Designing a small protein binder for the UPF0235 protein NPH_5745

A proline, the second of two in a row, sits in a loop at the middle of the binding site on the bacterial UPF0235 protein NPH_5745. Lysines and arginines surround it. The binder is a 93-residue miniprotein. Nothing here has been tested at the bench: all structures and changes in binding are computed.

Target sequence: MPAQKKDAGVVIRVKVLPRSSRTEIVGKTDGIYRIKLTAPPVEGKANKALINFLAKKTGSPKQKIRIVKGEQSRNKTIRIENLSSDDILKYLNEE

Starting binder: MVKIYGTSEEEYSESDEKLKNVDKELLEELQKKLEEEYGDKPIYVVVEKDEGEFYPTIYVNLEDDDYEEGDLKEFAEKNGLSGLIKEFEKLFQ

The predicted pose of the binder on its target:
Amino acid sequence: MPAQKKDAGVVIRVKVLPRSSRTEIVGKTDGIYRIKLTAPPVEGKANKALINFLAKKTGSPKQKIRIVKGEQSRNKTIRIENLSSDDILKYLNEE
Amino acid sequence: MVKIYGTSEEEYSESDEKLKNVDKELLEELQKKLEEEYGDKPIYVVVEKDEGEFYPTIYVNLEDDDYEEGDLKEFAEKNGLSGLIKEFEKLFQ
Repeated sequence: MPAQKKDAGVVIRVKVLPRSSRTEIVGKTDGIYRIKLTAPPVEGKANKALINFLAKKTGSPKQKIRIVKGEQSRNKTIRIENLSSDDILKYLNEE
Repeated sequence: MVKIYGTSEEEYSESDEKLKNVDKELLEELQKKLEEEYGDKPIYVVVEKDEGEFYPTIYVNLEDDDYEEGDLKEFAEKNGLSGLIKEFEKLFQ
């Protein structure tokens, strides 16, 4: 599916980093957000934690956040509807 | 119950087939020590690989979606099981 710029949707790339005692964004490299999660990266548990984290960070409902690529990979592509690229930079680059 | 997973740089996988040739007594001892430490909580052991390094990790499911993370290598060393960690890293290269 092509990006939905008029719907204020945004696509971001995430790399889930191994082993962490807390959930946090630890940086952004080459346009990829590096995120630590406390949930194990198996059986969809890390995916659920990631969506919950992004919902909290952006204020978006969970059903507006989808993993569109990389469901079984540390490298994921996420679509968040009803947010602009400027909004996502503001929400995810703030502490 | 303890489940053991290995990861490649790109994909997560369950490790049951790879574990067939690991010393079952060592696997049972690891499970026993983890159950003594964490009780009946579900435990996931994940030997993650990222950027050429291994991260052997314990995840303990506390309630619902809450997890406590632990260093499997440190745990194994404390319990006389360091050799098992080396076997895991060889299996998941």

Mutations are always in the binder, and the residues they touch belong to the target. Each trial is made from, and compared with, the best design so far.

Q: The first trial is E10L+T57W. The backbone of loop residue E10 hydrogen-bonds to the target's S73, and strand residue T57 rests against R19. What do two greasier side chains do?

A: They are predicted to diminish binding sharply, and the model cannot place the binder reliably. Tryptophan may crowd R19, or leucine may suit the polar loop poorly.

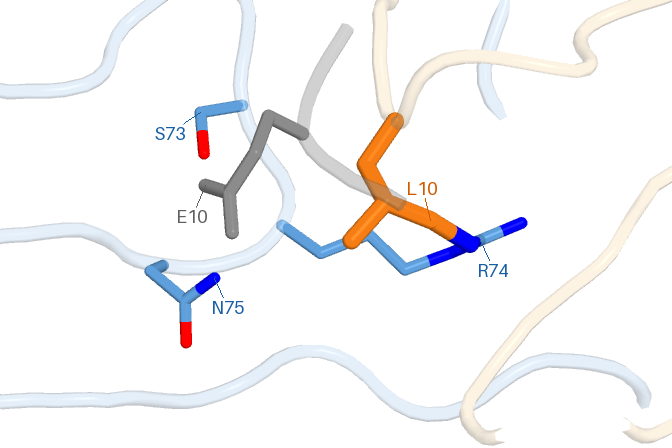
E10L near the target's S73, R74 and N75, with the old side chain gray, the new one orange and target residues blue. Each close-up shows one of several predicted models, with close polar atoms joined by dashes; the text counts only contacts that most of the models share.

Q: E10D+E48D shortens two loop acids, one bonded through its backbone to the target's S73, the other lying against P18 and P41. What follows?

A: Predicted binding diminishes. D10 only grazes the target's Q72, S73 and R74, while D48 trades the prolines for a salt bridge with R74. That bridge apparently cannot repay the lost contacts.

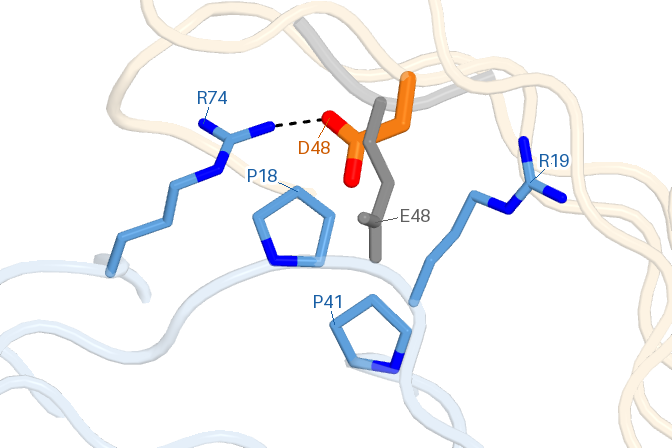
E48D with the target's P18, R19, P41 and R74.

Q: In the binder, T7 hydrogen-bonds to the target's R74, T57 touches R19, and strand residue Y59 covers T38 through P41. How does T7L+T57Y+Y59F fare?

A: It is predicted to diminish binding. L7 meets the target's P41 and V42, Y57 touches P18 and R19 and bonds to the R19 backbone, and F59 keeps its partners. The binder's E69 gains a bond to the S20 backbone but loses its R19 salt bridge, and its E48 leaves P41. Lost polar contacts may outweigh the added packing.

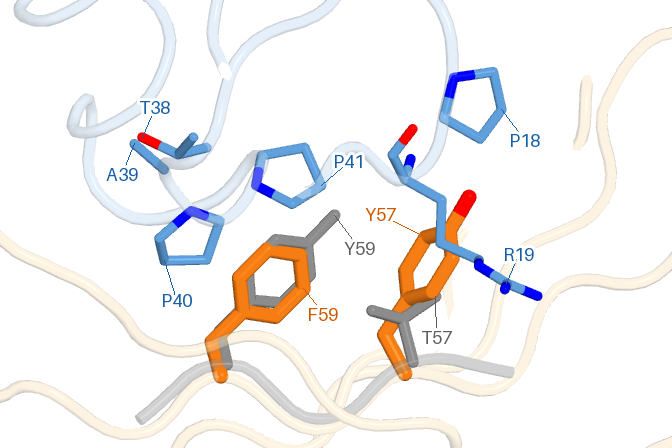
Y59F and T57Y with the target's P18, R19 and T38 through P41.

Q: Next is Y44T+E48F+T57Y. Strand residue Y44 lies against the target's P40 and K45, E48 against P18 and P41, and T57 against R19. What does moving the aromatic bulk do?

A: Binding is predicted to diminish greatly, with no dependable bound arrangement. Uncovering P40 or crowding the region around P18 and R19 could be responsible.

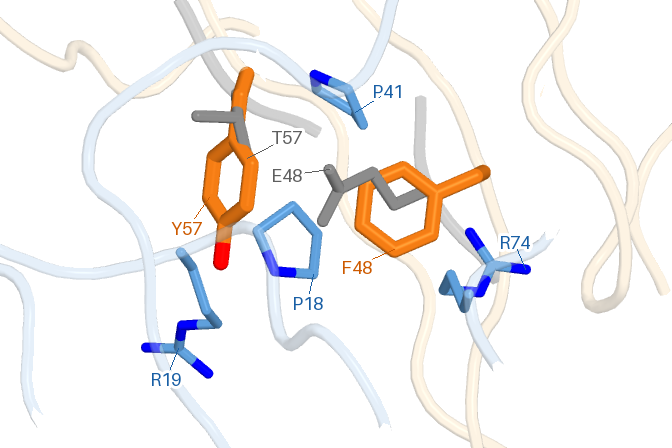
E48F and T57Y near the target's P18, R19, P41 and R74.

Q: Strand residue Y67 contacts the target's A39, P40 and K45, and the E10 backbone bonds to S73. What comes of E10D+Y67F?

A: These small chemical changes are predicted to diminish binding steeply. The binder's position becomes uncertain, and this trial cannot separate the two mutations.

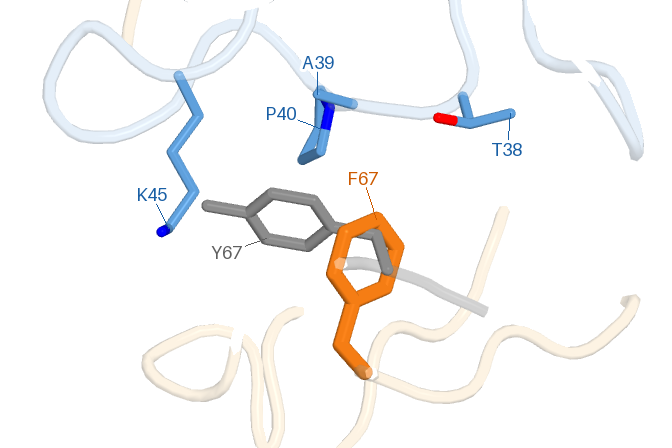
Y67F near the target's T38, A39, P40 and K45.

Q: What about Y67F alone, which takes just a hydroxyl from the ring beside the target's A39, P40 and K45?

A: Again predicted binding diminishes greatly, without a reliable placement. This mutation is enough to do the damage in the starting design, though the contacts do not explain it: the hydroxyl has no evident hydrogen bond to the target.

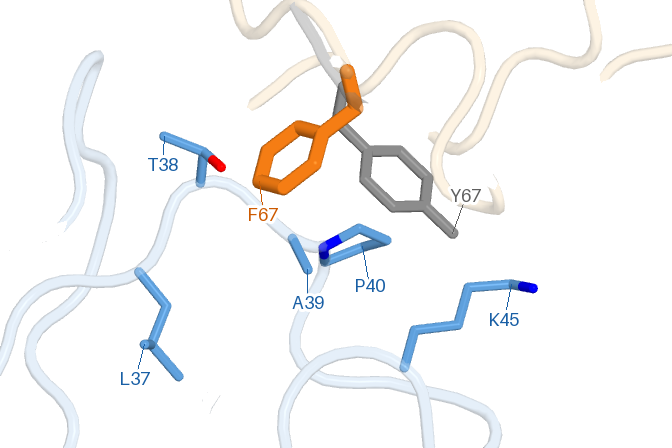
Y67F overlaid on the earlier design's pose, with the target's L37 through P40 and K45.

Q: Strand residue Y5 touches the target's V42 and E43 and hydrogen-bonds to E43. In a binder loop, D50 pairs with K15 and R74 and touches P18, while E51 pairs with K15 and R34. What does Y5A+D50E+E51D do?

A: It is predicted to diminish binding, and the docking is uncertain. Alanine cannot replace the ring or its hydroxyl, and changing the acids' lengths may misalign their salt bridges.

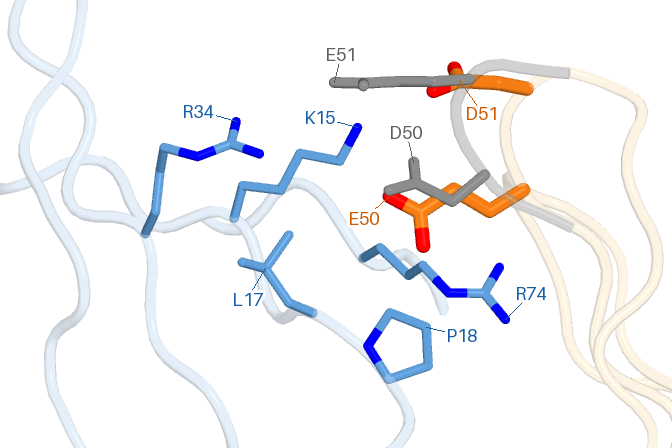
D50E and E51D near the target's K15, P18, R34 and R74.

Q: Y5L+E48F replaces the tyrosine on the target's V42 and E43 and the glutamate on P18 and P41. How do nonpolar substitutes fare?

A: The model predicts greatly diminished binding and settles on no trustworthy complex. Leucine cannot hydrogen-bond to E43, and phenylalanine may be too bulky beside the prolines.

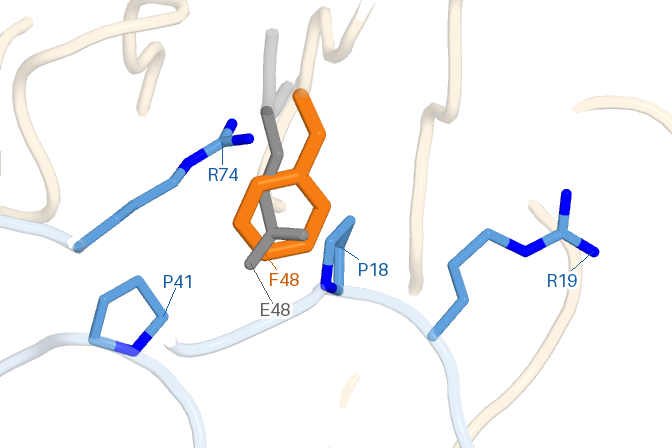
E48F near the target's P18, R19, P41 and R74.

Q: Y67F+E69P+G70S alters one strand. Y67 meets the target's A39, P40 and K45, E69 touches S20 and forms a salt bridge with R19, and G70 has no lasting contact. What happens?

A: The combination is predicted to boost binding, and all three mutations are carried forward. F67 keeps the tyrosine's partners, P69 rests on the target's T38, and S70 brushes R19. The binder's Y44 gains a hydrogen bond to E43, and its V46 reaches V42. Since Y67F alone was harmful, its neighbors probably change how the strand sits, perhaps through proline's rigidity.

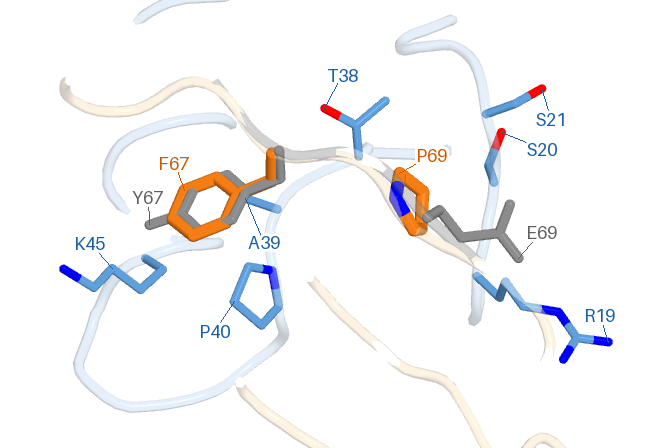
Y67F and E69P with the target's R19 through S21, T38 through P40 and K45.

Q: Y5 bonds to the target's E43, and Y59 spans T38 through P41. Loop residue Y12 touches P41 and Q72 through R74, pairing backbones with Q72. What is the effect of Y5E+Y12D+Y59F?

A: Predicted binding is diminished. F59 keeps its contacts, but E5, though still on V42, puts a negative charge near the target's E43. D12 lets go of the target, and the binder's S8 and E10 lose their backbone bonds. Repulsion and a loosened loop are plausible causes.

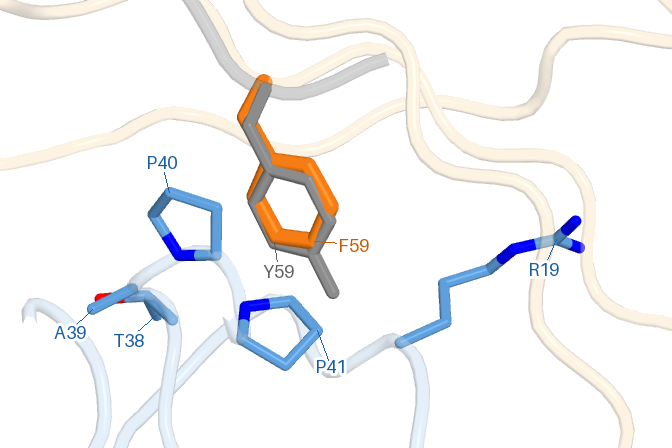
Y59F with the target's R19 and T38 through P41.

Q: Y59L alone puts a branched side chain in place of the ring over the target's T38 through P41. What results?

A: This is predicted to diminish binding severely. L59 reaches only P40, and the binder's Y5 and Y44 both lose hydrogen bonds to E43. A broad ring seems necessary to seat this loop, which phenylalanine still covers and leucine does not.

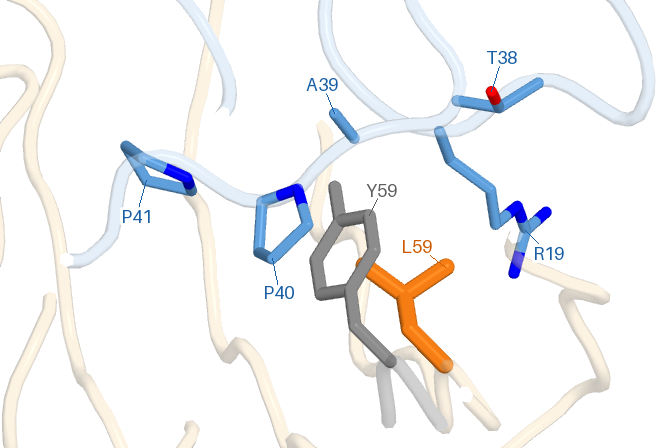
Y59L with the target's R19 and T38 through P41.

Q: E9D shortens a loop residue whose backbone bonds to the target's R74. What changes?

A: Predicted binding stays about level, and the mutation is not kept. D9 makes the same bond, which presumably depends little on side-chain length.

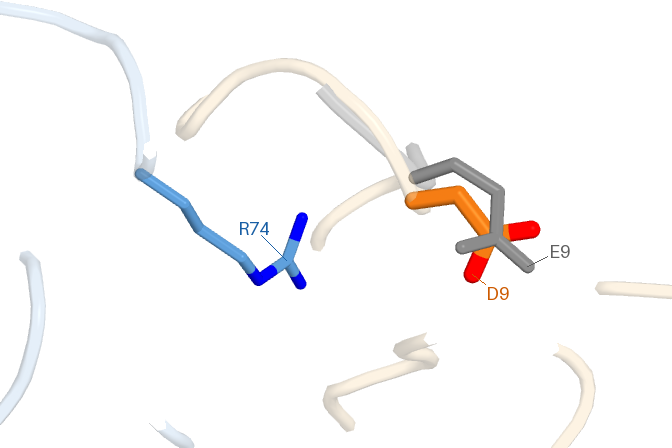
E9D beside the target's R74.

Q: Loop residue E14 lies near the target's like-charged E43, P69 rests on T38, and helix residue L72 has no lasting contact. How does E14S+P69H+L72E do?

A: Binding is predicted to diminish sharply, leaving no credible docked structure. Any relief of repulsion may be outweighed by losing the proline or by charging a leucine that could support the binder's fold.

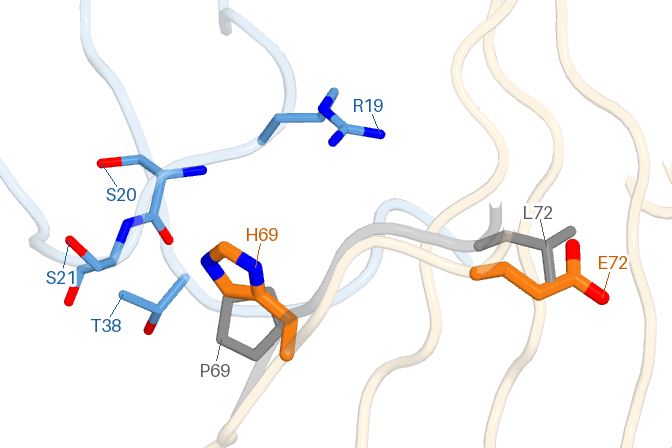
P69H and L72E near the target's R19 through S21 and T38.

Q: E14R+F67L reverses the charge near the target's E43 and replaces the ring on A39, P40 and K45. What is the result?

A: The pair is predicted to diminish binding. R14 finds no stable partner, L67 touches only P40, and the binder's Y59 and P69 both leave T38. Reduced coverage of the proline loop is the likelier cause.

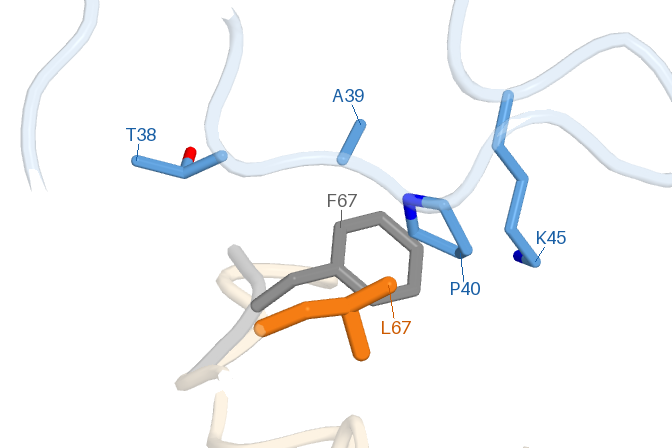
F67L with the target's T38 through P40 and K45.

Q: Y44 now touches the target's P40, V42 and E43 and hydrogen-bonds to E43, which E14 also approaches. What does E14H+Y44Q bring?

A: It brings greatly diminished predicted binding and an unresolved placement. Glutamine can hydrogen-bond but lacks a ring to lay against proline. Both trials replacing Y44 fare badly, though neither isolates it.

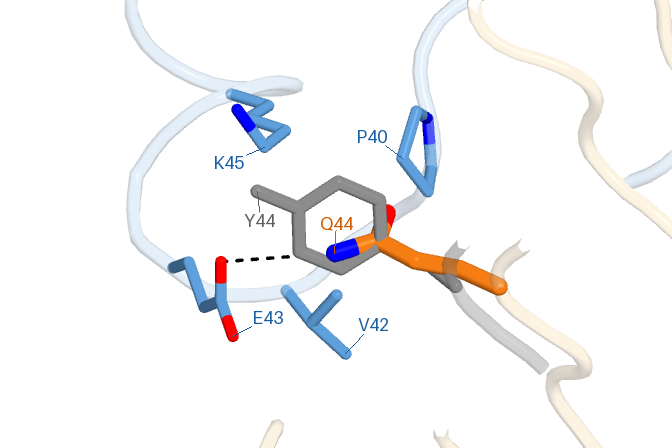
Y44Q near the target's P40, V42, E43 and K45.

Q: E10D+T57S trims the residue bonded through its backbone to the target's S73 and the one touching R19. How does binding respond?

A: The model predicts a boost, and both mutations are kept. D10 hydrogen-bonds to the target's N75, and S57 both touches and hydrogen-bonds to R19. The binder's E48 leaves P18 and bonds to the R19 backbone, while its S8 loses the bond to R74. A small hydroxyl may suit R19 better than the rings tried earlier, but the credit cannot be divided.

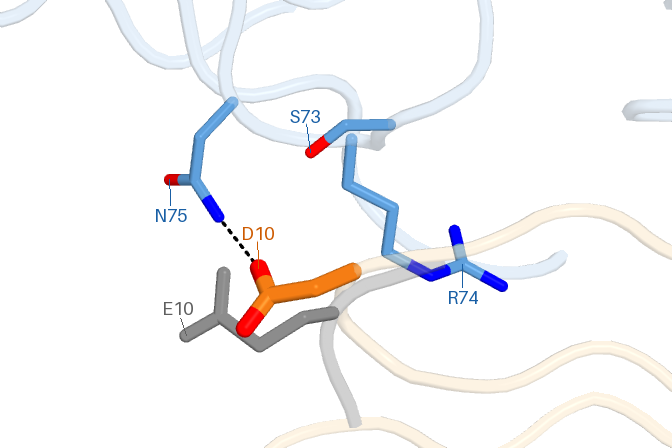
E10D with the target's S73, R74 and N75.

Q: P56D+D65E changes two loop residues. The P56 backbone bonds to the target's R19, and D65 forms salt bridges with K45 and K48. What does this do?

A: It is predicted to diminish binding. D56 keeps the backbone bond, but E65 holds neither lysine. Despite new bonds to R74, the binder's Y44 and V46 lose packing on the proline loop. Glutamate may be the wrong length, or removing proline may loosen the binder.

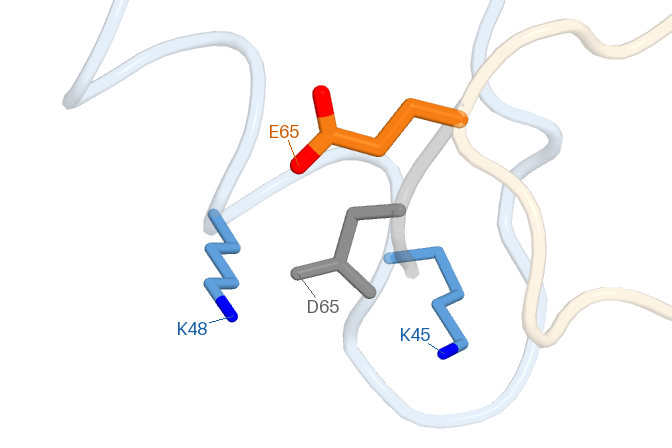
D65E with the target's K45 and K48.

Q: D50 pairs with the target's K15 and touches P18 and R74, while L72 just brushes R19. What follows from D50N+L72M?

A: Binding is predicted to diminish. N50 retains only P18, M72 makes no lasting contact, and the binder's E48 loses its bond to R19 amid other small shifts. Removing a negative charge from this basic patch probably contributes.

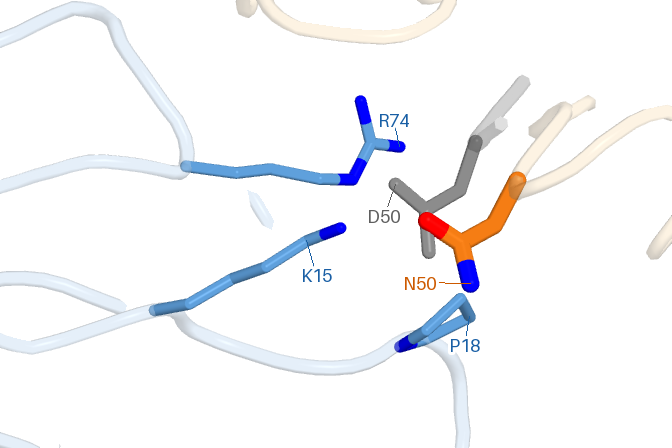
D50N with the target's K15, P18 and R74.

Q: Loop residue E11 only skims the target's Q72. What does E11Y do?

A: It is predicted to boost binding and is kept. Y11 nestles among the target's V16, P41, A46, R74 and K76. The binder's S8 and E9 now engage P41, although Y12 gives up P41 and Y44 loses V42 and its E43 bond. The ring appears to fill a hollow lined by nonpolar residues and the stems of basic ones.

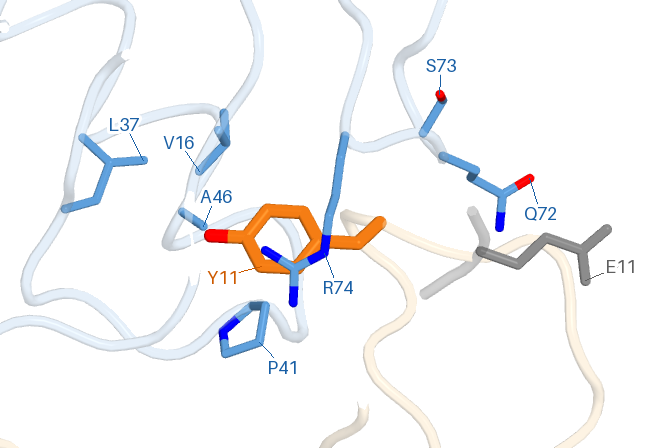
E11Y, with the previous binder overlaid on the variant's pose, near the target's V16, P41, A46 and R74.

The best design overall carries E10D+E11Y+T57S+Y67F+E69P+G70S. It is predicted to bind far better than the start, with a confidently modelled interface.

Final binder: MVKIYGTSEDYYSESDEKLKNVDKELLEELQKKLEEEYGDKPIYVVVEKDEGEFYPSIYVNLEDDDFEPSDLKEFAEKNGLSGLIKEFEKLFQ

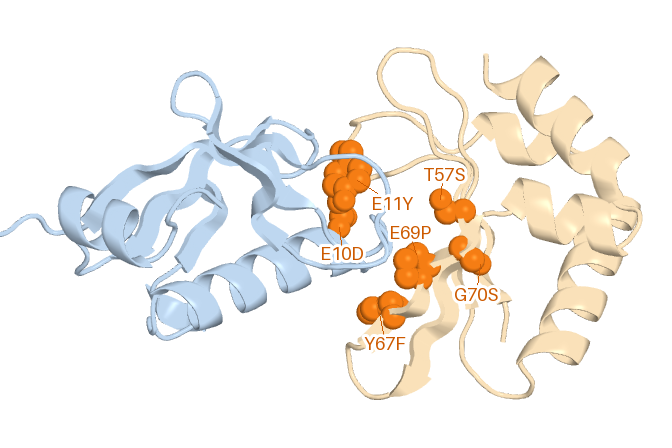
The final complex, with the target pale blue, the binder pale orange and side chains that differ from the start as orange spheres.

The predictions favor aromatic cover for the target's loop from T38 to K45, supplied by the binder's Y5, Y44, Y59 and F67, plus Y11 in the hollow beside P41. Single mutations give the firmest support to Y59 and Y11. F67 is favored only in company with P69 and S70. In the final model, the binder's D10 hydrogen-bonds to the target backbone from G44 to N47, where a helix begins, a setting that suits a short acid.

Around this center, the predictions favor matched polar groups: the binder's S57 at the target's R19, D50 at R74, E51 at K15, D65 at K48, and K3 and Y5 at E43. They disfavor leucine in place of the rings at binder positions 59 and 67. More tentatively, since these mutations came in groups, they disfavor bulky rings at 48 and 57, an acid at 5, a neutral residue at 50 and a longer acid at 65.